Engineer: The target is coactosin-like protein from Lytechinus variegatus: MSSVFIDEGAVRDGYENVRNDETPENWVVLKYDGKQIFVYESGINYEDFYAQFGDEEAVYGYVRVETGDEMSRRAKFAMITWVGSNISPLKKARVSTDKAFVKQVWIQFGKEIIADEKSELAYDKIADILERASGAAYGTGK

The starting antibody Fv, numbered sequentially along each chain, is: VH: EVQLQESGAELMKPGASVKISCKATGYDFTAGPMEWIKQRPGHSLEWIGEILLRINFIYYNEKVKGKVTFTADASSNTAYMQLSSLTSEDSAVYYCARIYDDNTYWGQGTTLTVSS VL: DIELTQSPATLSVTPGDSVSLSCRASQSVSSALHWYQQKSHESPRLLIKYASSRASGIPSRFSGSGSGTDFTLSINSVETEDFGVYFCQQDKGDVVTFGGGTKLDIK

Backbone model:
């Protein structure tokens, strides 16, 4: 038997490539093979990222998004925890506990977005969430 | 230093119930699921189910629904499996197991003998 | 449930021989196939995880290969402590299953 297993080195490398301003990658996704969480794909354009989120899958995404106005554009980062609407109740329960292992490696992001509908992951919606999260952080004392 | 210590061997009559304990030491008890496995003499290992300790989510193998009940007590770092309405088919060694730090840790096994 | 069929049921060898043990799944498990060793009166021990990755502390004479439905555990130059029963196990989906085992005996 195996519980969740994660190759921290590969997952960290994918994360750092997305954060690095000098690499082309804008996103990385992790998927399951049995209980193993592995780097499935990384890429540049948001359309290919958006395509990763199927109804029968659990997916972890890390994505770079530009926010702000013309004078203050900044890269912001979101963690996506995708829980496909057709996955089993056991799989949903496992994702809710397994994501902590991903967060031990993916440590810097503006917001975690837990989603089960693709419309929640439209680029403009993610950018808006990340911009609002900066303002919301003032209210929590961070 | 991770250890799983199970309760001692049991000799039971048909129709009775028994509760097997599994005490965990050397790690955060709730950091992962606890697995339960049955092994009858001369047979392979049979997965009974798991409990996701942090959220108390329980999943039983369909083949054992109605036979087993999982519980846990985080204050004593102990997981439990209760077997009810015992028959001779329940005579087996029962293991608790979990994965921690890229390895699998097993209890020493609890031998249950059901004899009329 | 995904059925795992192990062959042979028993394998008699002399120390120093090299052996291969087979596990076949009734449907694809991708790489979610693991190998355990169980010696008499002991708990199982993880040998190989995810088809080919040795668990910590496992000697290099143990290796695993395969994906999908056909998997092999290889023991290069069997030692006397290697005698026992070997099980494959899959956890591709929610339900965990084990193979029937291969007993490795001294000839």
């Amino acid at each position: 038997m195996s519980s969740v297993f994660i190759d921290e080195g590969a997952v960290r490398d994918g994360y750092e490539n997305v954060r690095n301003d000098e690499t082309p990658e804008n996103w990385v996704v992790l998927k399951y093979d049995g209980k193993q969480i592995f780097v499935y794909e990384s890429g540049i354009n948001y359309e290919d990222f958006y395509a990763q989120f199927g109804d029968e899958e659990a997916v972890y995404g890390y994505v770079r998004v530009e926010t702000g106005d013309e004078m203050s554009r900044r890269a912001k980062f979101a963690m996506i925890t995708w829980v496909g609407s057709n996955i089993s109740p056991l799989k949903k329960a496992r994702v809710s506990t397994d994501k902590a292992f991903v967060k031990q490696v993916w440590i810097q992001f503006g917001k975690e977005i837990i989603a089960d509908e693709k419309s929640e992951l439209a680029y403009d919606k993610i950018a808006d969430i990340l911009e609002r999260a900066s303002g919301a952080a003032y209210g929590t004392g961070k | 230093e991770v250890q799983l210590q199970e309760s001692g061997a049991e000799l039971m009559k048909p129709g009775a119930s028994v509760k097997i304990s599994c005490k965990a030491t050397g790690y955060d008890f709730t950091a992962g699921p606890m697995e339960w496995i049955k092994q009858r003499p001369g047979h392979s290992l049979e997965w009974i189910g798991e409990i996701l300790l942090r959220i108390n989510f329980i999943y039983y193998n369909e083949k054992v629904k109605g036979k087993v009940t999982f519980t846990a007590d985080a204050s004593s770092n102990t997981a439990y499996m209760q077997l009810s309405s015992l028959t001779s088919e329940d005579s087996a060694v029962y293991y608790c197991a979990r994965i921690y730090d890229d390895n699998t840790y097993w209890g020493q096994g609890t031998t249950l003998t059901v004899s009329s | 449930d995904i059925e795992l069929t192990q062959s042979p049921a028993t394998l008699s060898v002399t120390p120093g021989d090299s052996v291969s043990l087979s596990c076949r799944a009734s449907q694809s498990v991708s790489s979610a196939l693991h190998w355990y060793q169980q010696k008499s009166h002991e708990s199982p021990r993880l040998l190989i995880k995810y088809a080919s990755s040795r668990a910590s502390g496992i000697p290099s004479r143990f290796s695993g290969s395969g994906s999908g439905t056909d998997f092999t555990l290889s023991i290069n130059s069997v030692e006397t402590e290697d005698f026992g029963v070997y099980f494959c196990q899959q956890d591709k989906g929610d339900v965990v299953t084990f193979g029937g085992g291969t007993k490795l005996d001294i000839k």

Analyst: Every structure and binding outcome here is a computed prediction, and none comes from an experiment.

Engineer: VH Asp102 in CDR-H3 rests against target Phe5. What does D102N do?

Analyst: It is predicted to be advantageous and becomes the working design. The asparagine stays against Phe5 and adds a hydrogen bond to the backbone of target Ile6, while VH Glu35 gains a salt bridge with target Arg94. An amide can donate a hydrogen bond where a carboxylate cannot, which probably suits this stretch of backbone.

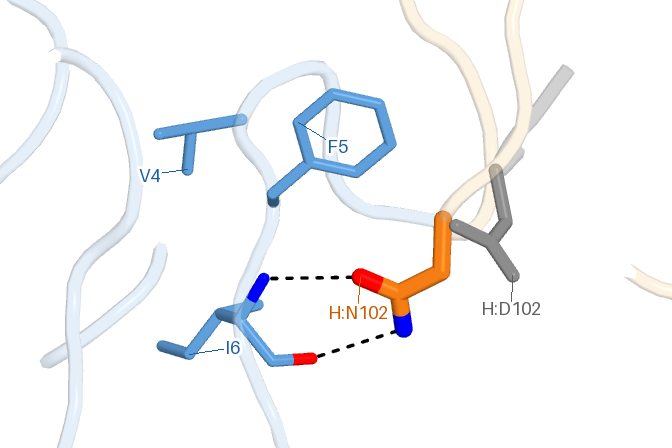
VH D102N near target Val4, Phe5 and Ile6, with the old side chain gray, the new one orange and the target's residues blue. Only one of the repeated predictions is pictured each time, with dashes for its possible hydrogen bonds; the text goes by what most predictions agree on, which may be fewer bonds.

Engineer: In the same loop, VH Tyr100 lies against target Met1. How does Y100S fare?

Analyst: It scores below the working design, so tyrosine stays. Serine still touches Met1, but VH Ile99 loses contact with target Val4 and Phe5, and the bridge from VH Glu35 to target Arg94 goes. The aromatic ring may help hold its neighbours in position.

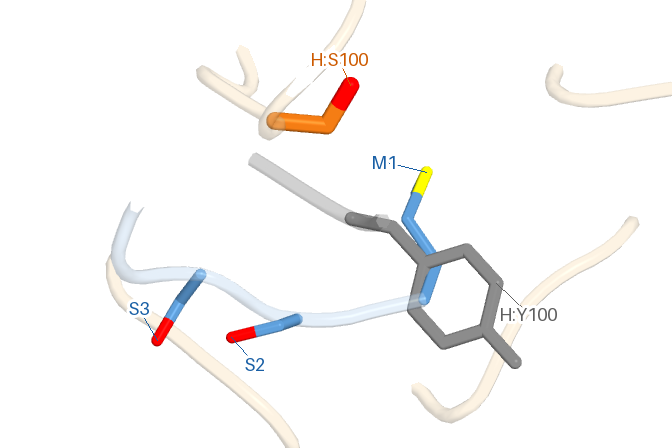
VH Y100S beside target Met1, Ser2 and Ser3.

Engineer: VL Asp94 in CDR-L3 hydrogen-bonds to target Ser88 and touches Leu90. What about D94Y?

Analyst: That is predicted to be severely damaging and is dropped. The mutant has no reliably modelled placement on the target, so its contacts cannot be read. Possibly this site prefers a small acidic group to a bulky ring.

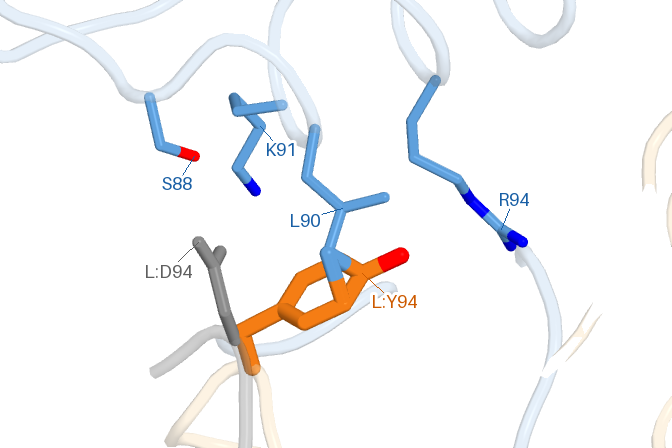
VL D94Y with target Ser88, Leu90, Lys91 and Arg94.

Engineer: VL Ser30 in CDR-L1 hydrogen-bonds to target Asp33. What happens with S30A?

Analyst: It is predicted to be tolerated, with no clear gain, so serine remains. Alanine only grazes Asp33, which also loses its backbone hydrogen bond from VL Ser31 and its salt bridge with VL Lys92. However, VL Tyr50 now touches that aspartate, and VL Asp94 pairs with target Lys91. These gains may offset the losses.

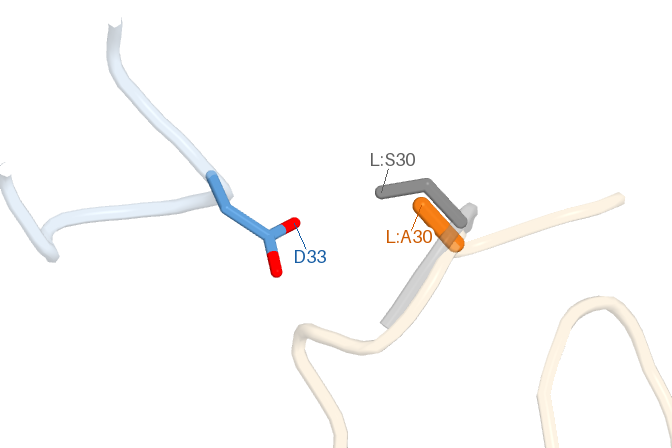
VL S30A next to target Asp33.

Engineer: VL Val96 in CDR-L3 just brushes target Lys35. How does V96G compare?

Analyst: It scores far above the working design and takes its place, keeping VH D102N. Glycine itself makes no consistent target contact. Across the interface, VH Glu50 gains contact with target Leu90, VH Leu52 reaches target Thr97, and VH Arg98 hydrogen-bonds to target Ser3, although VH Glu35 loses its bridge to target Arg94. The benefit seems indirect: removing the branched side chain may provide room or flexibility for VH to settle against the target.

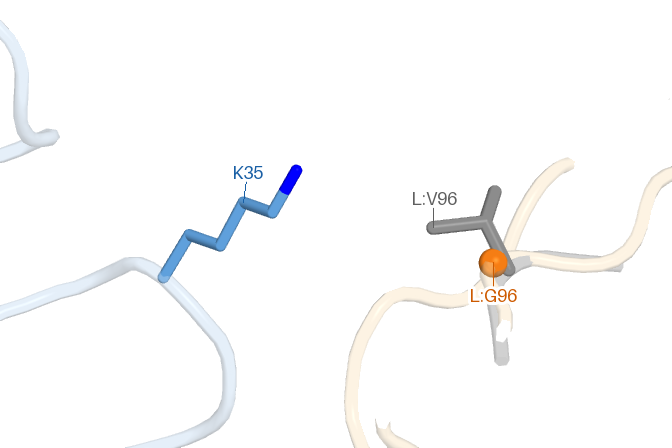
VL V96G alongside target Lys35.

Engineer: VL Ser53 in CDR-L2 has no lasting contact with the target. What does S53T change?

Analyst: The mutant scores level with the working design and is not adopted. Threonine also stays clear of the target, which probably explains why an extra methyl group matters so little. A new hydrogen bond from the VL Lys92 backbone to target Lys91 brings no evident benefit.

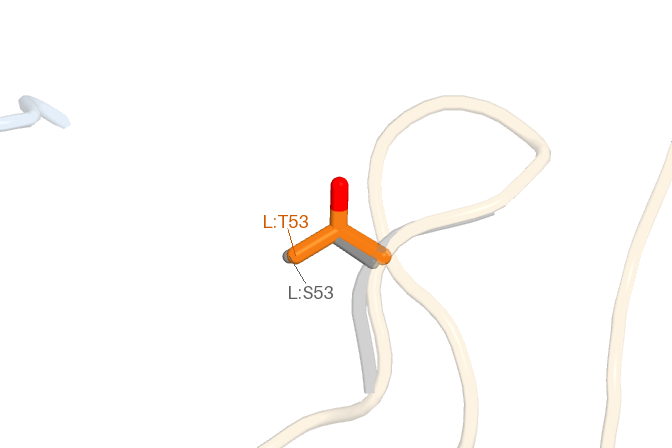
VL S53T, with no target residue near enough to be drawn.

Engineer: VH Tyr59 in CDR-H2 leans on target Leu90. What is the prediction for Y59K?

Analyst: It is predicted to be very harmful, and tyrosine is kept. No dependable arrangement of the complex emerges, so any explanation is tentative. A flexible, charged lysine is probably a poor substitute for a broad ring covering a hydrophobic leucine.

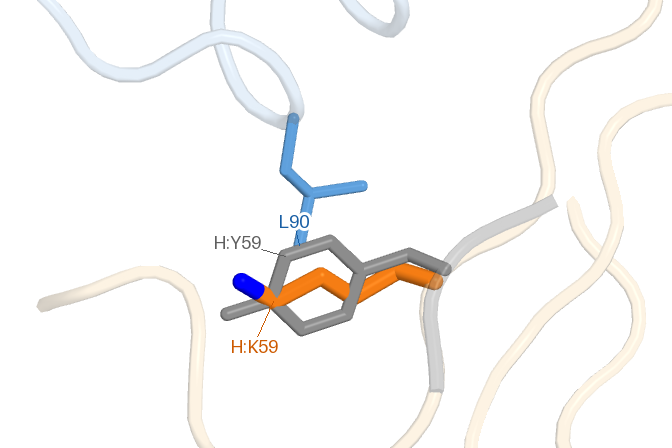
VH Y59K laid onto the earlier design's pose, beside target Leu90.

Engineer: VH Ile99 in CDR-H3 nestles among target Ser3, Val4, Phe5 and Lys35. And I99E?

Analyst: This mutant scores far below the working design and is set aside. Glutamate retains only the Ser3 contact. VH Arg98 loses its hydrogen bond to target Ser3, VH Tyr100 leaves target Met1, and VH Asp101 loses its backbone pairing with target Ser2. Met1 instead meets VL Tyr36 and Gln89. A charge in this largely nonpolar spot probably rearranges the target's N-terminal segment.

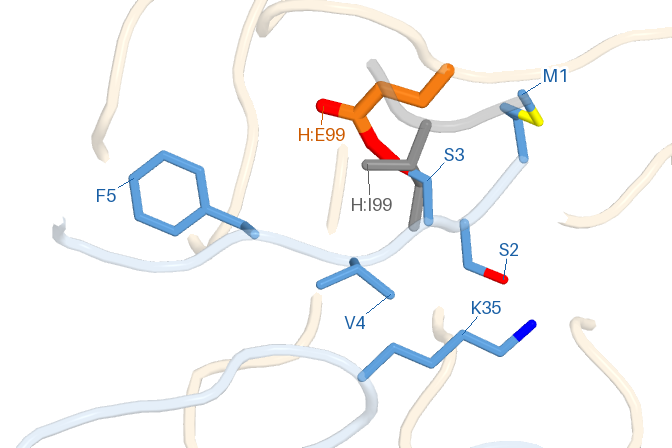
VH I99E with target Met1 through Phe5 and Lys35.

Engineer: VL Asp94 now has a salt bridge with target Lys91, besides its Ser88 hydrogen bond and Leu90 contact. How does D94W do?

Analyst: It is predicted to be damaging, so aspartate stays. Tryptophan spreads over target Tyr32, Gly34, Leu90, Lys91 and Arg94 and hydrogen-bonds to the Gly34 backbone, while VH Pro33 gains contact with target Arg94. Yet the Ser88 bond and the Lys91 bridge are gone. Taken with the tyrosine mutant, this suggests that more aromatic surface does not repay the loss of a well-placed carboxylate.

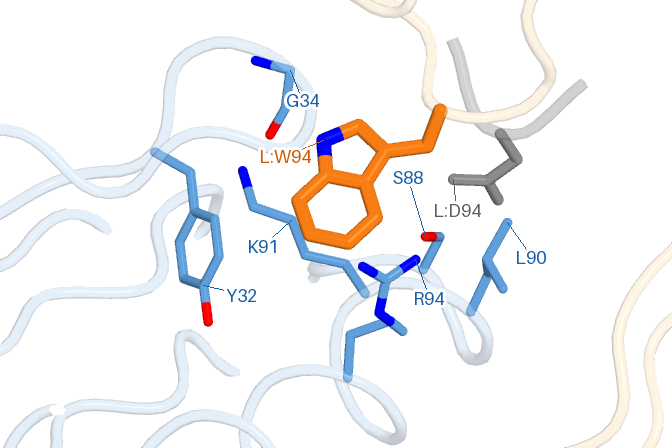
VL D94W among target Tyr32, Gly34, Ser88, Leu90, Lys91 and Arg94.

Engineer: Its neighbour, VL Val95, makes no consistent target contact. What comes of V95P?

Analyst: The mutation is predicted to be harmful and is not kept. Proline does not engage the target either, but VL Asp94 loses its hydrogen bond to target Ser88, VL Ser31 its backbone bond to target Asp33, and VH Glu50 its salt bridge with target Lys35. Proline restricts the backbone, so it may reshape CDR-L3 and disturb the surrounding loops.

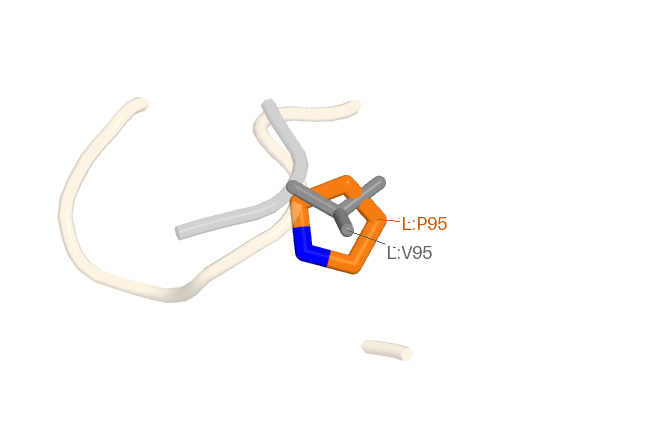
VL V95P, with no target residue within drawing range.

Engineer: VH Asn102 hydrogen-bonds to the backbone of target Ile6. Where does N102S land?

Analyst: It scores below the working design, which keeps asparagine. Serine only skims target Ser2, Phe5 and Ile6. Target Lys35 loses its contact with VH Ile99 and its backbone hydrogen bond with VL Asp91, and VL Leu46 comes away from target Phe5. Serine is probably too short to make the Ile6 bond, which may steady these other contacts.

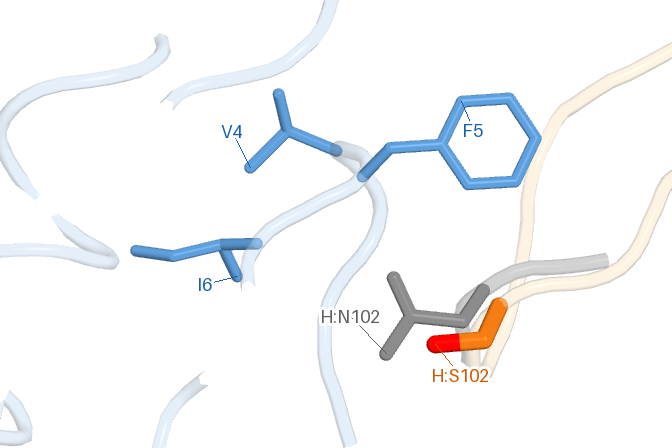
VH N102S near target Val4, Phe5 and Ile6.

Engineer: VL Ser31 in CDR-L1 uses its backbone to hydrogen-bond to target Asp33. What about S31H?

Analyst: It is predicted to be harmless but no improvement, leaving the working design unchanged. Histidine keeps the same bond, and the VL Lys92 backbone gains one to target Lys91. Because position 31 engages through its main chain, the side chain probably has some freedom.

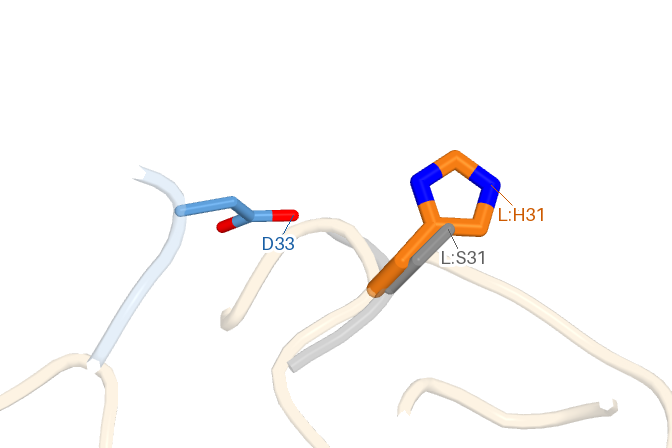
VL S31H beside target Asp33.

Engineer: VH Arg54 in CDR-H2 has no regular partner on the target. How does R54K turn out?

Analyst: The two score about the same, and arginine is retained. Lysine makes only glancing contact with target Ala100. Exchanging one long, positive side chain for another at the rim presumably alters little.

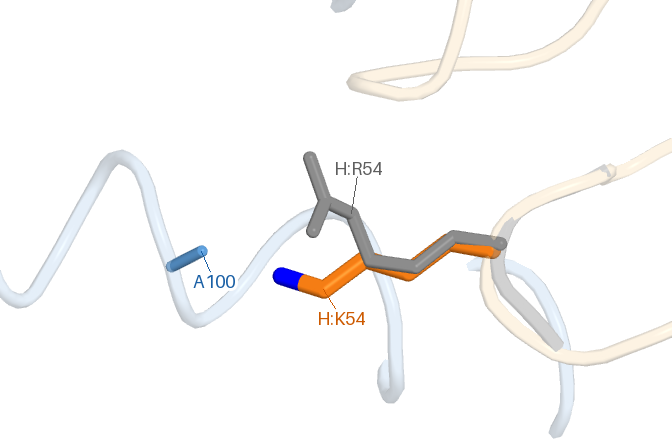
VH R54K with target Ala100.

Engineer: VL Ala32 in CDR-L1 sits against target Asp33. What is the effect of A32R?

Analyst: It is predicted to be highly damaging, so alanine stays. The mutant cannot be placed on the target with any confidence, leaving no contacts to interpret. Arginine could in principle pair with aspartate, but a space that fits a methyl group may be too tight for it.

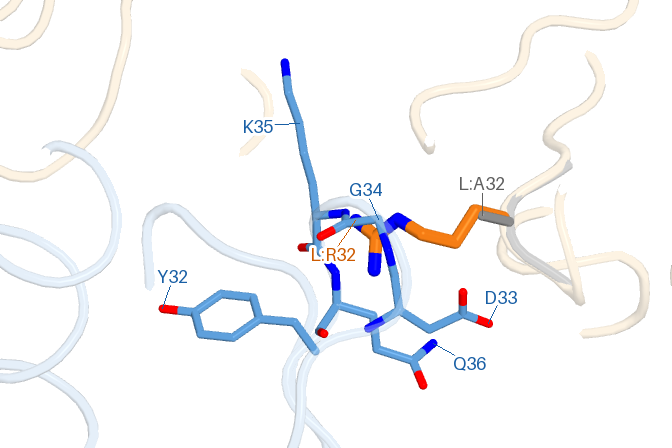
VL A32R laid onto the earlier design's pose, with target Tyr32 through Gln36.

Engineer: VH Phe57 in CDR-H2 covers target Pro89, Leu90 and Ala93 on a helix. What does F57L give?

Analyst: It scores far below the working design and is discarded. Leucine reaches only Ala93. VH Glu50 also parts from target Leu90, VH Leu52 from target Ala93, and VH Arg98 from target Ser3, though the VL Lys92 backbone gains a bond to target Lys91. Hydrophobicity alone seems insufficient here, and the flat ring probably spans the helix surface as leucine cannot.

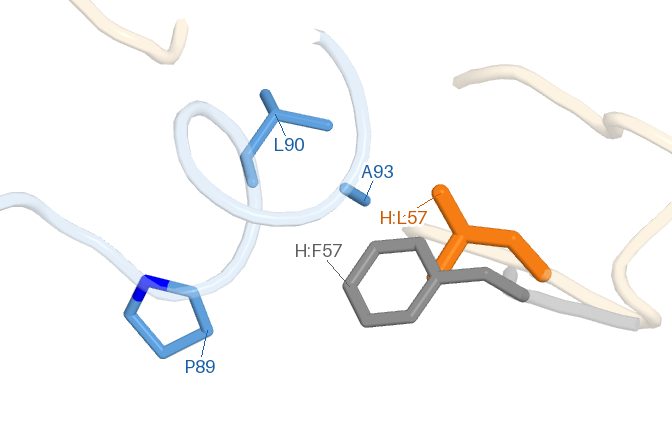
VH F57L alongside target Pro89, Leu90 and Ala93.

Engineer: Returning to VH Asn102 and its bond to the target's Ile6 backbone, how does N102G fare?

Analyst: Glycine is predicted to be harmful and is not carried forward. It barely reaches target Phe5, and the Ile6 bond disappears. As with serine, VH Ile99 loses contact with target Lys35, VL Asp91 loses its bond to that residue's backbone, and VL Leu46 leaves target Phe5. The repeated pattern suggests that asparagine's reach and amide help organize this region.

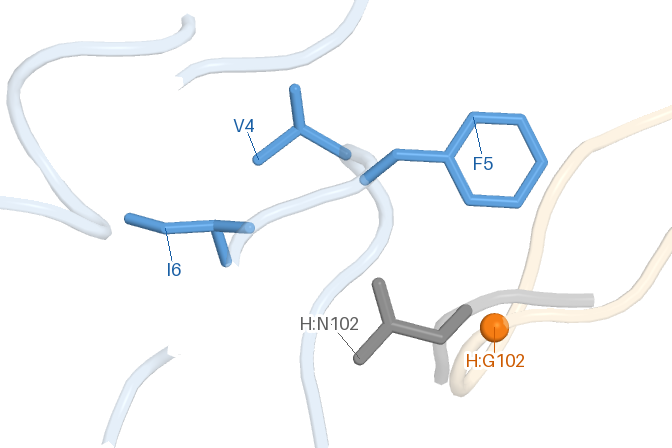
VH N102G next to target Val4, Phe5 and Ile6.

Engineer: VH Ile99 still contacts target Ser3, Val4, Phe5 and Lys35. What about I99W?

Analyst: That is predicted to be strongly damaging, and isoleucine remains. Despite its size, tryptophan merely grazes Ser3. The hydrogen bonds from VH Arg98 to target Ser3 and from VH Asn102 to target Ile6 vanish, as does the contact between VH Leu52 and target Thr97. Together with the glutamate mutant, this suggests a site that needs both nonpolar character and moderate size.

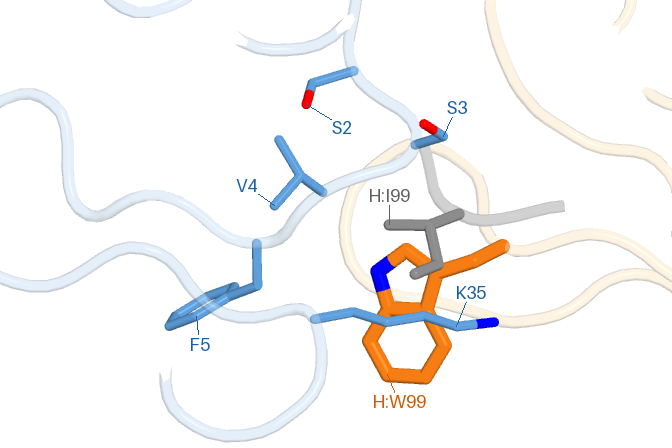
VH I99W with target Ser2 through Phe5 and Lys35.

Engineer: Which design is best overall?

Analyst: VH D102N + VL V96G scores far above the starting antibody and has a confidently predicted interface. Its sequence is: VH: EVQLQESGAELMKPGASVKISCKATGYDFTAGPMEWIKQRPGHSLEWIGEILLRINFIYYNEKVKGKVTFTADASSNTAYMQLSSLTSEDSAVYYCARIYDNNTYWGQGTTLTVSS VL: DIELTQSPATLSVTPGDSVSLSCRASQSVSSALHWYQQKSHESPRLLIKYASSRASGIPSRFSGSGSGTDFTLSINSVETEDFGVYFCQQDKGDVGTFGGGTKLDIK

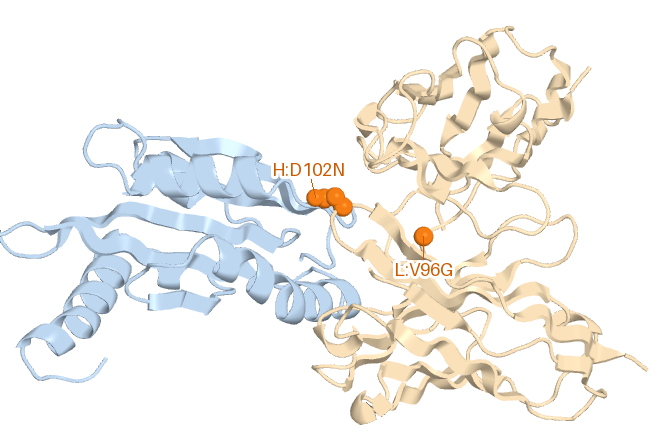
The whole final complex, with the target pale blue, the binder pale orange and the changes VH D102N + VL V96G as orange spheres.

Engineer: What does this target want from a binder?

Analyst: The predictions favor holding it in three places. Along the target's N-terminal segment, they favor a medium-sized hydrophobic VH Ile99, an aromatic VH Tyr100, and an amide at VH Asn102 that reaches the backbone of target Ile6. On the target helix from Pro89 to Thr97, they favor the rings of VH Phe57 and Tyr59, accompanied by VH Leu52 and Ile55. Acidic groups border that patch, with VL Asp94 meeting target Ser88 and Lys91, and VH Glu50 meeting target Arg94.

At the target's Asp33 to Gln36 stretch, the favored design fits a small VL Ala32 beside hydrogen bonds from VL Tyr50 and Asp91, while VH Glu35 and Glu50 pair with target Lys35. Nearby, glycine at VL 96 is strongly preferred to valine, apparently for the room or flexibility it allows.

The modelled interface tolerates the changes at VL 30, 31 and 53 and VH 54 without benefiting from them. The predictions argue against an acid or a bulky ring at VH 99, shorter side chains at VH 102, and losing the rings at VH 57, 59 or 100. In VL, they disfavor aromatics at 94, proline at 95 and a long, charged arginine at 32.